# Reshaping a minibinder against a PTS sugar transporter subunit IIA

The surface covered by the binder lay on subunit IIA of a PTS sugar transporter from Lacticaseibacillus paracasei. It comprised a helix face, neighbouring loops and a stretch of strand, and a 77-residue minibinder met it mainly with two helices. Every structure and binding verdict here came from computation, and none from measurement.

Target: MIKSILFTHGKLSEGLISAVEVIGGTIPNLTTLSLTLEDNPDDVRLQLDQLINKASSTDQFLILNDIFGGTPSNQSLISAAKHPKSKIRVIAGVNLGMMLELLSSVEQFNDVDELADRCLEAGEKGIIDSSRKVRS

Starting binder, the first lead: SEEEEEEEDSVSREQAQRYLQSVLMMLEELPLNEQAFKDIREILEALAEYIDPGDEELQERLQELEELYDEKLAAAQ

This is the structural model for those sequences.
Amino acid sequence: MIKSILFTHGKLSEGLISAVEVIGGTIPNLTTLSLTLEDNPDDVRLQLDQLINKASSTDQFLILNDIFGGTPSNQSLISAAKHPKSKIRVIAGVNLGMMLELLSSVEQFNDVDELADRCLEAGEKGIIDSSRKVRS
Amino acid sequence: SEEEEEEEDSVSREQAQRYLQSVLMMLEELPLNEQAFKDIREILEALAEYIDPGDEELQERLQELEELYDEKLAAAQ
């Protein structure tokens, strides 16, 4: 089973999920982690480690972060590196396009690497200058 | 069986390659404050335990990143 973890600063995860629910529905097997000003990063990292430790040997993880180099991203990479027997993919720069692709694709794939690549592609393709020339 | 062992080794090696690339990106692209150096060191330490000692290619990449880490740390002081 592919389990998704949306780990971001502040209320960004709530906002993304709210928008996904309006557009298309509820993402299955998704857990959110948020780092707020009041959170202790060590406690949030412990929650992430516990999610990975509870998994069966066949579970895979997609971790989505808001920004590369932020605390959620660094903590995700540390946790992933410390669980080398778990198949984990960490991606950053999450946007609504990625989350909508996750909604449509998470139950269609058995390989977290394929799912992550699809999410990345969808997120990049959704970033458009609405004035762009479509022919070059 | 042997195919299952190959898949497990391949996945683990591919993940190690991605973490090595992530460390390179952190060292080259992030503002390297004290917390960034601590975070990178934790990843490097985990990789040192994780990468097969007989994997000469990945061990060489790890050594290169450790040298880059030391260079960046010295420049920041």
């Amino acid at each position: 089973m592919i389990k998704s973890i949306l780990f971001t600063h502040g209320k960004l995860s709530e906002g993304l999920i709210s928008a996904v629910e309006v557009i298309g529905g509820t993402i299955p097997n998704l857990t959110t982690l948020s780092l707020t000003l009041e959170d202790n990063p060590d406690d949030v990292r412990l929650q992430l480690d516990q999610l990975i430790n509870k998994a069966s040997s066949t579970d895979q993880f997609l971790i989505l972060n808001d920004i590369f180099g932020g605390t959620p991203s660094n903590q995700s990479l540390i946790s992933a590196a410390k669980h080398p027997k778990s198949k984990i993919r960490v991606i950053a720069g999450v946007n609504l396009g990625m989350m909508l692709e996750l909604l449509s694709s998470v139950e269609q794939f058995n390989d977290v690497d394929e799912l992550a690549d699809r999410c990345l592609e969808a997120g990049e393709k959704g970033i458009i200058d609405s004035s762009r020339k479509v022919r070059s | 069986s042997e195919e299952e062992e190959e898949e497990e080794d391949s996945v683990s090696r591919e993940q190690a390659q991605r973490y090595l690339q992530s460390v390179l990106m952190m060292l080259e692209e992030l503002p390297l404050n004290e917390q960034a150096f601590k975070d990178i060191r934790e990843i490097l330490e985990a990789l040192a335990e994780y990468i097969d000692p007989g994997d000469e290619e990945l061990q060489e990449r790890l050594q290169e990143l450790e040298e880059l880490y030391d260079e960046k740390l010295a420049a920041a002081q």

## p.Gln15Asp and p.Asp39Tyr

The predicted outcome of this pair for target engagement was a large loss. In binder helix 1, Gln15 had hydrogen-bonded to the backbone of target Ser86 and Ile88. Aspartate lost those bonds and sat near target Asp113, probably repelling it. In helix 2, Tyr39 traded a bond to target Asn74 for one to Gln75.

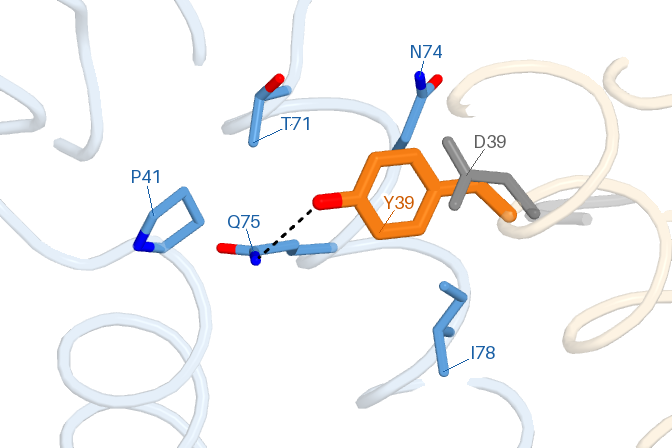
p.Asp39Tyr, with the old side chain gray, the new one orange, and target residues including Asn74 and Gln75 blue. Throughout, dashed lines are the polar contacts of just the one model drawn; some don't hold up in repeat predictions, and the text doesn't count them.

## p.Arg18Lys and p.Leu30Ile

This variant showed much poorer predicted binding. Lysine kept the charge at position 18 of helix 1, but lost arginine's salt bridge to target Asp113 and its packing against Arg89. Ile30, in a loop, still touched target Phe68 and Gly69, so suspicion fell on the shorter lysine.

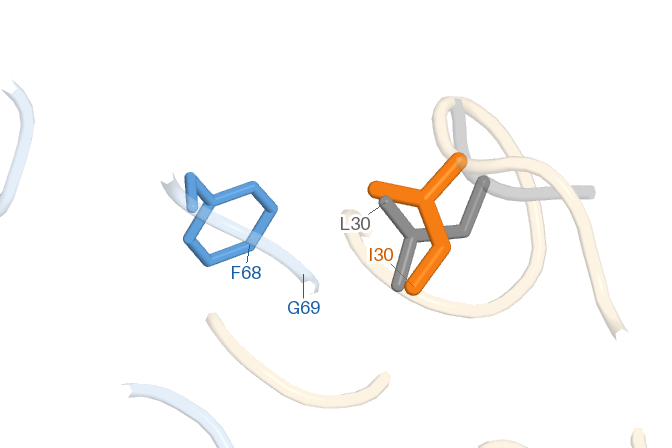
p.Leu30Ile beside target Phe68 and Gly69.

## p.Val11Ala, p.Arg18Tyr and p.Tyr19Trp

These changes were classed as strongly affinity-reducing in the prediction. Loop residue Val11 had rested on target Lys87, and Tyr19 of helix 1 on target Ala80 and Ala81. Tyrosine at 18 could not supply arginine's charge, but no reliable pose emerged to reveal new contacts.

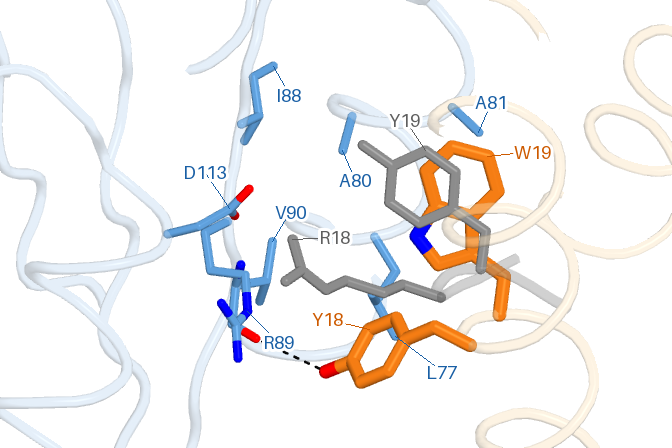
p.Tyr19Trp and p.Arg18Tyr near target Ala80, Ala81 and Asp113.

## p.Gln15Leu, p.Arg18Tyr and p.Tyr19Trp

As far as predicted binding went, this trio was highly detrimental. Leucine could not make Gln15's side-chain hydrogen bonds, and the placement was again uncertain. The two recurring aromatic changes were plausible culprits.

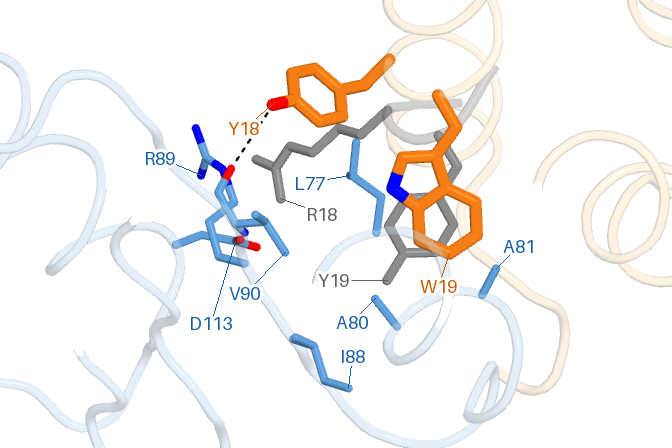
p.Tyr19Trp and p.Arg18Tyr with target Leu77, Ala80 and Arg89.

## p.Gln15Tyr and p.Ser22Leu

Judged against the current lead, this variant's modelled hold was far looser. Tyr15 only grazed target Ser86 and Ile88. In helix 1, Leu22 added target Phe68 to serine's contact with Leu77, but extra packing apparently could not replace the lost hydrogen bonds.

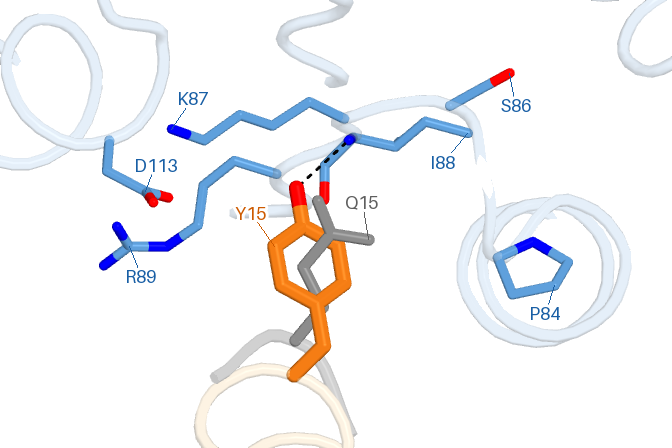
p.Gln15Tyr near target Ser86, Lys87 and Ile88.

## p.Tyr19Gln, p.Asp39Leu and p.Glu42Arg

The computed interface was likely far worse than the current lead's, with no dependable pose. Glu42 in helix 2 had paired with target Arg45, which arginine might repel. The variant also gave up the ring at 19 and the hydrogen-bonding group at 39.

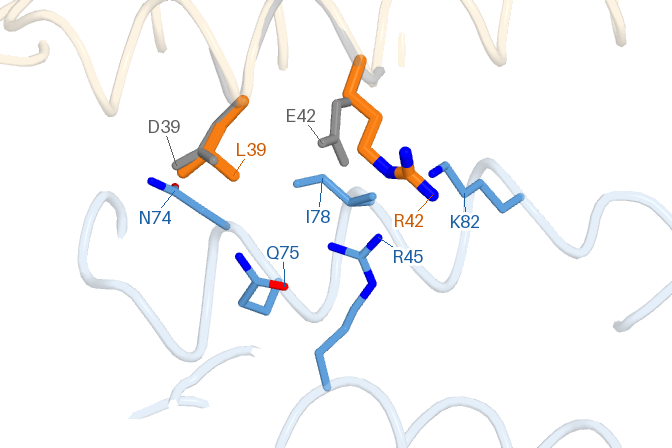
p.Asp39Leu and p.Glu42Arg, laid onto the earlier pose, near target Arg45 and Asn74.

## p.Gln15Tyr, p.Met26Ile and p.Asp39Met

The predicted result for engagement was a steep loss. Met26 in helix 1 had lain against target Phe68 and Asn74, and branched isoleucine offered less reach. Two hydrogen-bonding residues also changed, and an unresolved pose left the cause open.

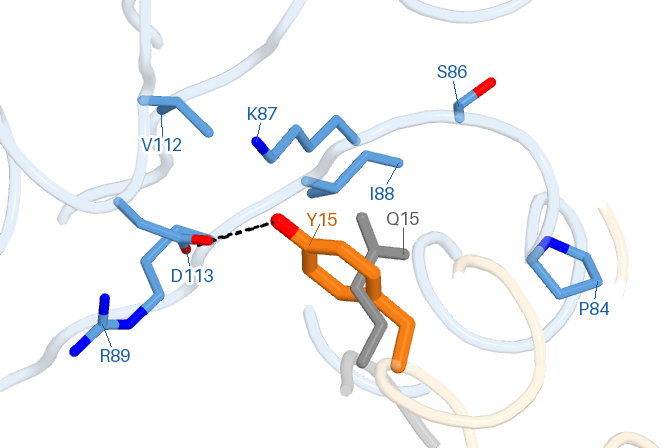
p.Gln15Tyr beside target Ser86, Ile88 and Asp113.

## p.Tyr19Met and p.Asp39Tyr

This variant showed far weaker predicted binding. Met19 kept target Ala80 but lost Ala81, perhaps because a flexible chain covered these small residues less well than a ring. Tyr39 packed against target Asn74, Gln75 and Ile78 without a hydrogen bond.

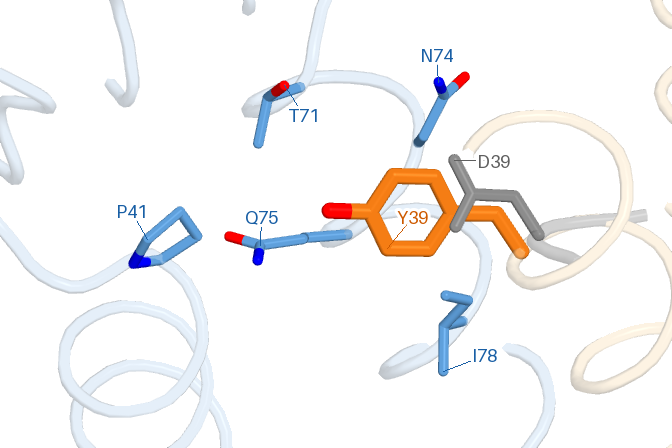
p.Asp39Tyr against target Asn74, Gln75 and Ile78.

## p.Glu14Ser, p.Ser22Ala and p.Ile43Tyr

The prediction classed this set as sharply affinity-reducing. Serine removed helix 1's Glu14 from beside the like-charged target Asp113, and alanine trimmed position 22. Ile43 in helix 2 had met target Leu77 and Ile78, where tyrosine's hydroxyl might fit poorly, though no trustworthy pose confirmed this.

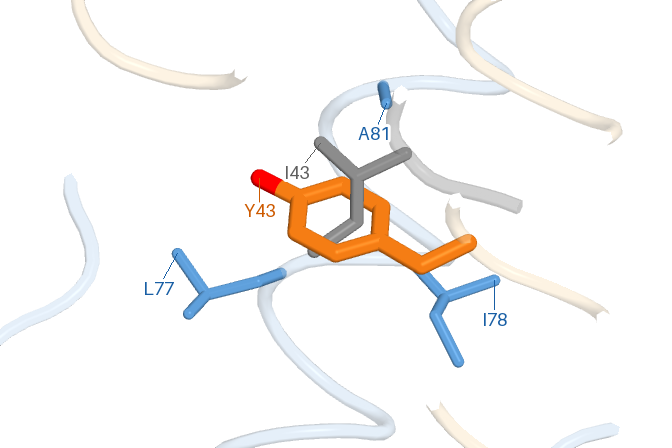
p.Ile43Tyr near target Leu77, Ile78 and Ala81.

## p.Ser22Ala and p.Ala36Gln

For predicted binding, this pair was beneficial. Ala22 kept the contact with target Leu77, offering a nonpolar, helix-friendly side chain. In helix 2, Ala36 had made no lasting contact, whereas glutamine hydrogen-bonded to target Asn74 and the Gly69 backbone. Those bonds plausibly helped, and both changes passed into the current lead.

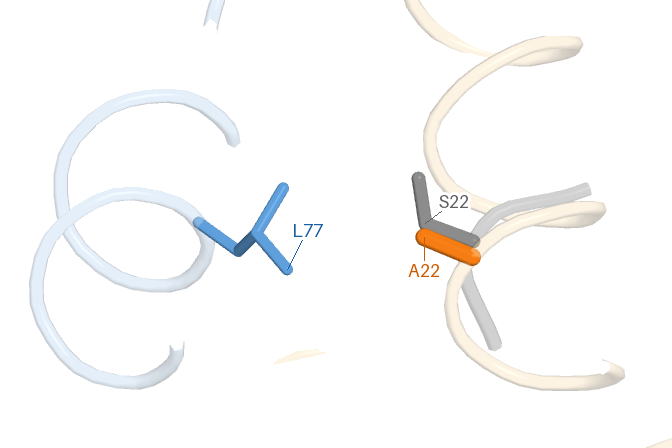
p.Ser22Ala beside target Leu77.

## p.Arg18Gln, p.Glu42Ser and p.Ile43Gly

Against the current lead, this variant's predicted grip was much looser. Gln18 and Ser42 lost their target contacts, including salt bridges to Asp113, Arg45 and Lys82, while Gly43 scarcely reached target Ile78. The binder shifted, pulling its Tyr19 and Ala22 off their partners.

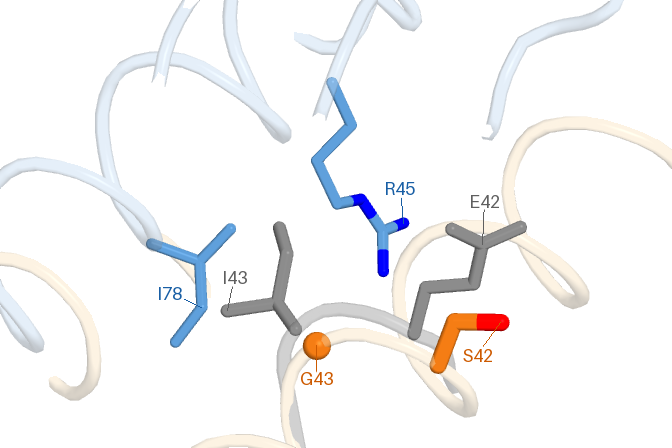
p.Ile43Gly and p.Glu42Ser, with the old binder laid onto the new pose, near target Arg45 and Ile78.

## p.Asp39Thr and p.Glu42Trp

The modelled interface was likely much worse than the current lead's. Both residues still touched target Ile78, but Thr39 lost the bond to target Asn74, and Trp42 both salt bridges. Bulk seemed a poor substitute for complementary charge.

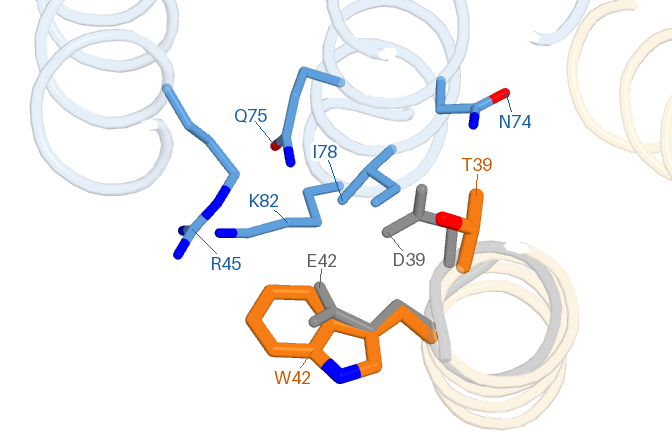
p.Asp39Thr and p.Glu42Trp near target Arg45, Asn74 and Lys82.

## p.Val11Leu, p.Arg13Pro and p.Glu45Asp

The predicted outcome for engagement was an improvement. Leu11 packed against target Pro84, a natural nonpolar partner, where valine had touched Lys87. Positions 13 in helix 1 and 45 in helix 2 made no steady contact before or after. Binder Asp9 gained a salt bridge to target Lys85, and binder Tyr50 reached target Lys82, although binder Gln15 lost its bond to target Ile88. Credit could not be divided, and all three changes joined the current lead.

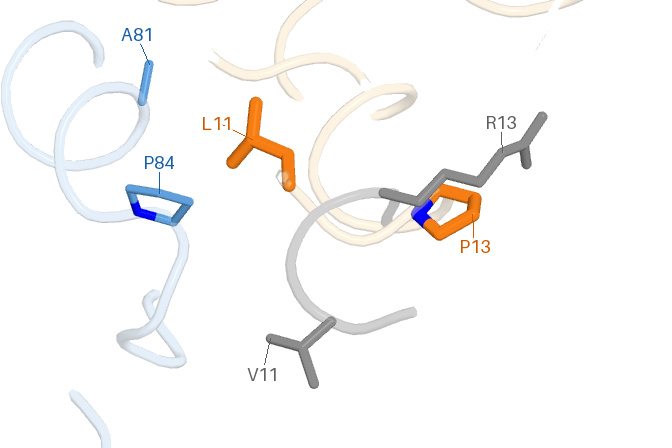
p.Val11Leu and p.Arg13Pro, with the old binder laid onto the new pose, near target Ala81 and Pro84.

## p.Leu11Lys, p.Arg18Leu and p.Leu30Val

This variant showed much poorer computed binding. Lys11 left target Pro84, Leu18 could not bridge to target Asp113, and binder Asp9 lost its salt bridge. Val30 retained both loop contacts, making it the least likely cause.

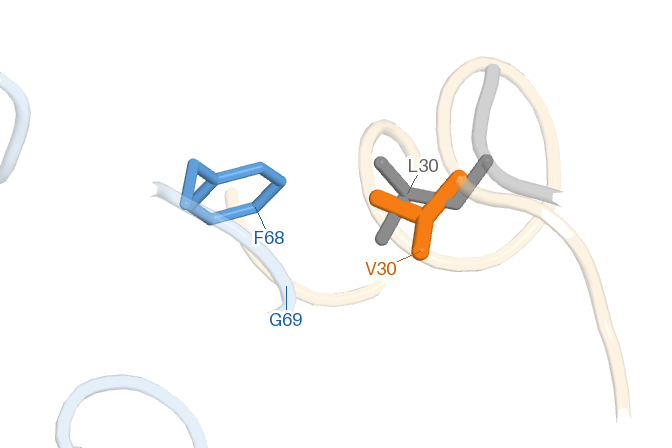
p.Leu30Val beside target Phe68 and Gly69.

## p.Arg18Ser, p.Leu30Met and p.Asp39Asn

These changes were classed as heavily affinity-reducing by prediction. Ser18 no longer reached the target, Met30 kept target Phe68 but lost Gly69, and Asn39 touched target Asn74 without aspartate's hydrogen bond. Any of these losses could have contributed.

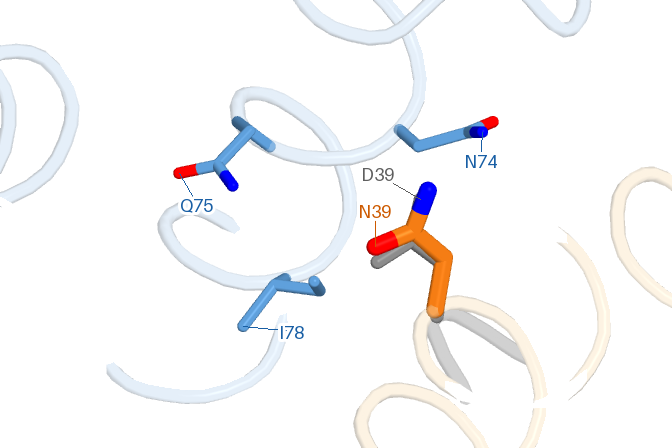
p.Asp39Asn near target Asn74, Gln75 and Ile78.

## p.Ser10Arg, p.Ile40Leu and p.Tyr50Asn

As far as predicted binding went, this trio was roughly neutral, and the current lead stayed. Loop position 10 still only brushed target Pro84, and position 40 in helix 2 still lacked steady contact. Further along that helix, Asn50 kept target Pro84 and traded packing on Lys82 for a bond to the Ala81 backbone. Gains may have offset losses, which included binder Gln36's bond to target Asn74.

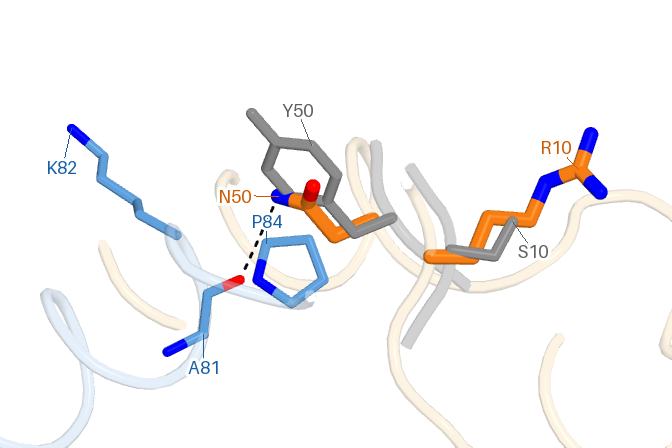
p.Tyr50Asn and p.Ser10Arg near target Ala81, Lys82 and Pro84.

## p.Arg18Gln and p.Ala22Trp

Judged against the current lead, the modelled hold was far looser. Trp22 reached beyond target Leu77 to Phe68 and Val90, but Gln18 lost arginine's contacts, and binder Gln36 lost target Asn74. Once more, added bulk did not rescue a variant missing polar links.

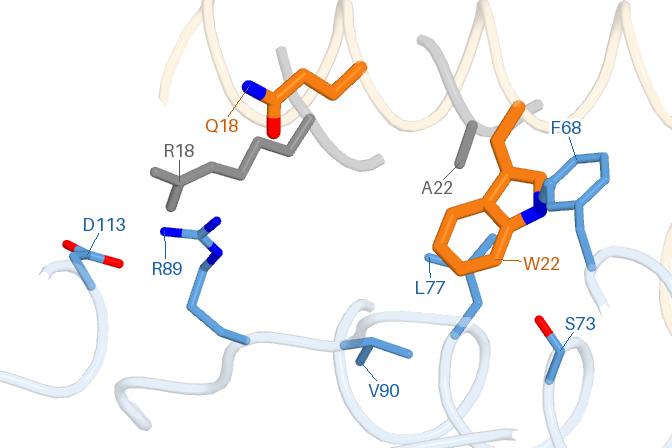
p.Ala22Trp and p.Arg18Gln near target Phe68, Leu77 and Asp113.

## p.Asp39Tyr, p.Ile43Phe and p.Tyr50Trp

The computed interface was likely about equal to that of the current lead, which was kept. Tyr39 exchanged its hydrogen bond for packing across target Thr71, Asn74, Gln75 and Ile78. Phe43 added target Ala81, while Trp50 kept only target Pro84. Tyrosine at 39 was thus tolerable here, hinting that its earlier partner changes had done the damage.

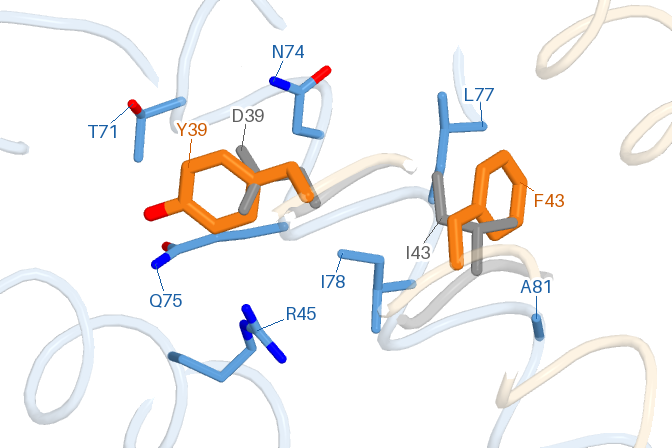
p.Asp39Tyr and p.Ile43Phe against target Asn74, Leu77 and Ile78.

## The final design

The best design carried p.Val11Leu, p.Arg13Pro, p.Ser22Ala, p.Ala36Gln and p.Glu45Asp. Its interface was confidently modelled, and its predicted binding was far better than the starting binder's.

Final binder: SEEEEEEEDSLSPEQAQRYLQAVLMMLEELPLNEQQFKDIREILDALAEYIDPGDEELQERLQELEELYDEKLAAAQ

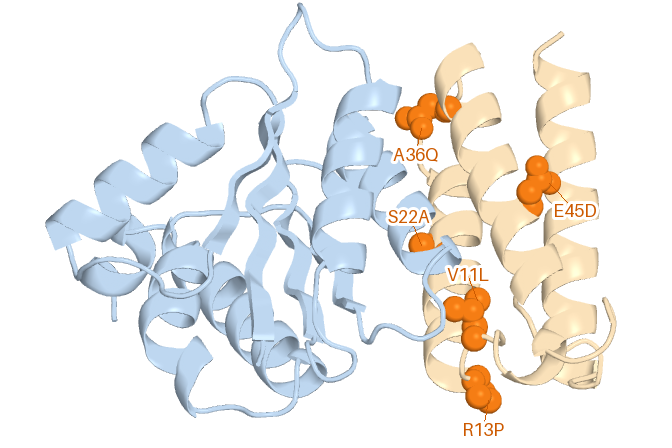
The final complex, with the target pale blue, the binder pale orange and changed side chains as orange spheres.

## What this target wanted

The predictions favored a nonpolar centre. Binder Tyr19, Ala22 and Ile43 covered target Leu77, Ile78, Ala80 and Ala81. Binder Met25, Met26 and Leu30 met target Phe68, and binder Leu11 met target Pro84.

Around that centre, they favored matched polar partners: binder Arg18 for target Asp113, Glu42 for target Arg45 and Lys82, Asp9 for target Lys85, Gln15 for the target Ser86 backbone, and Gln36 for target Gly69 and Asn74. Binder positions 39, 43 and 50 accepted larger aromatics together, without predicted gain.

Every variant replacing binder Gln15, Arg18, Tyr19 or Glu42 fared far worse, though always alongside other changes. The predictions argued against stripping these side chains, setting like charges in their place, or trading their salt bridges for bulk.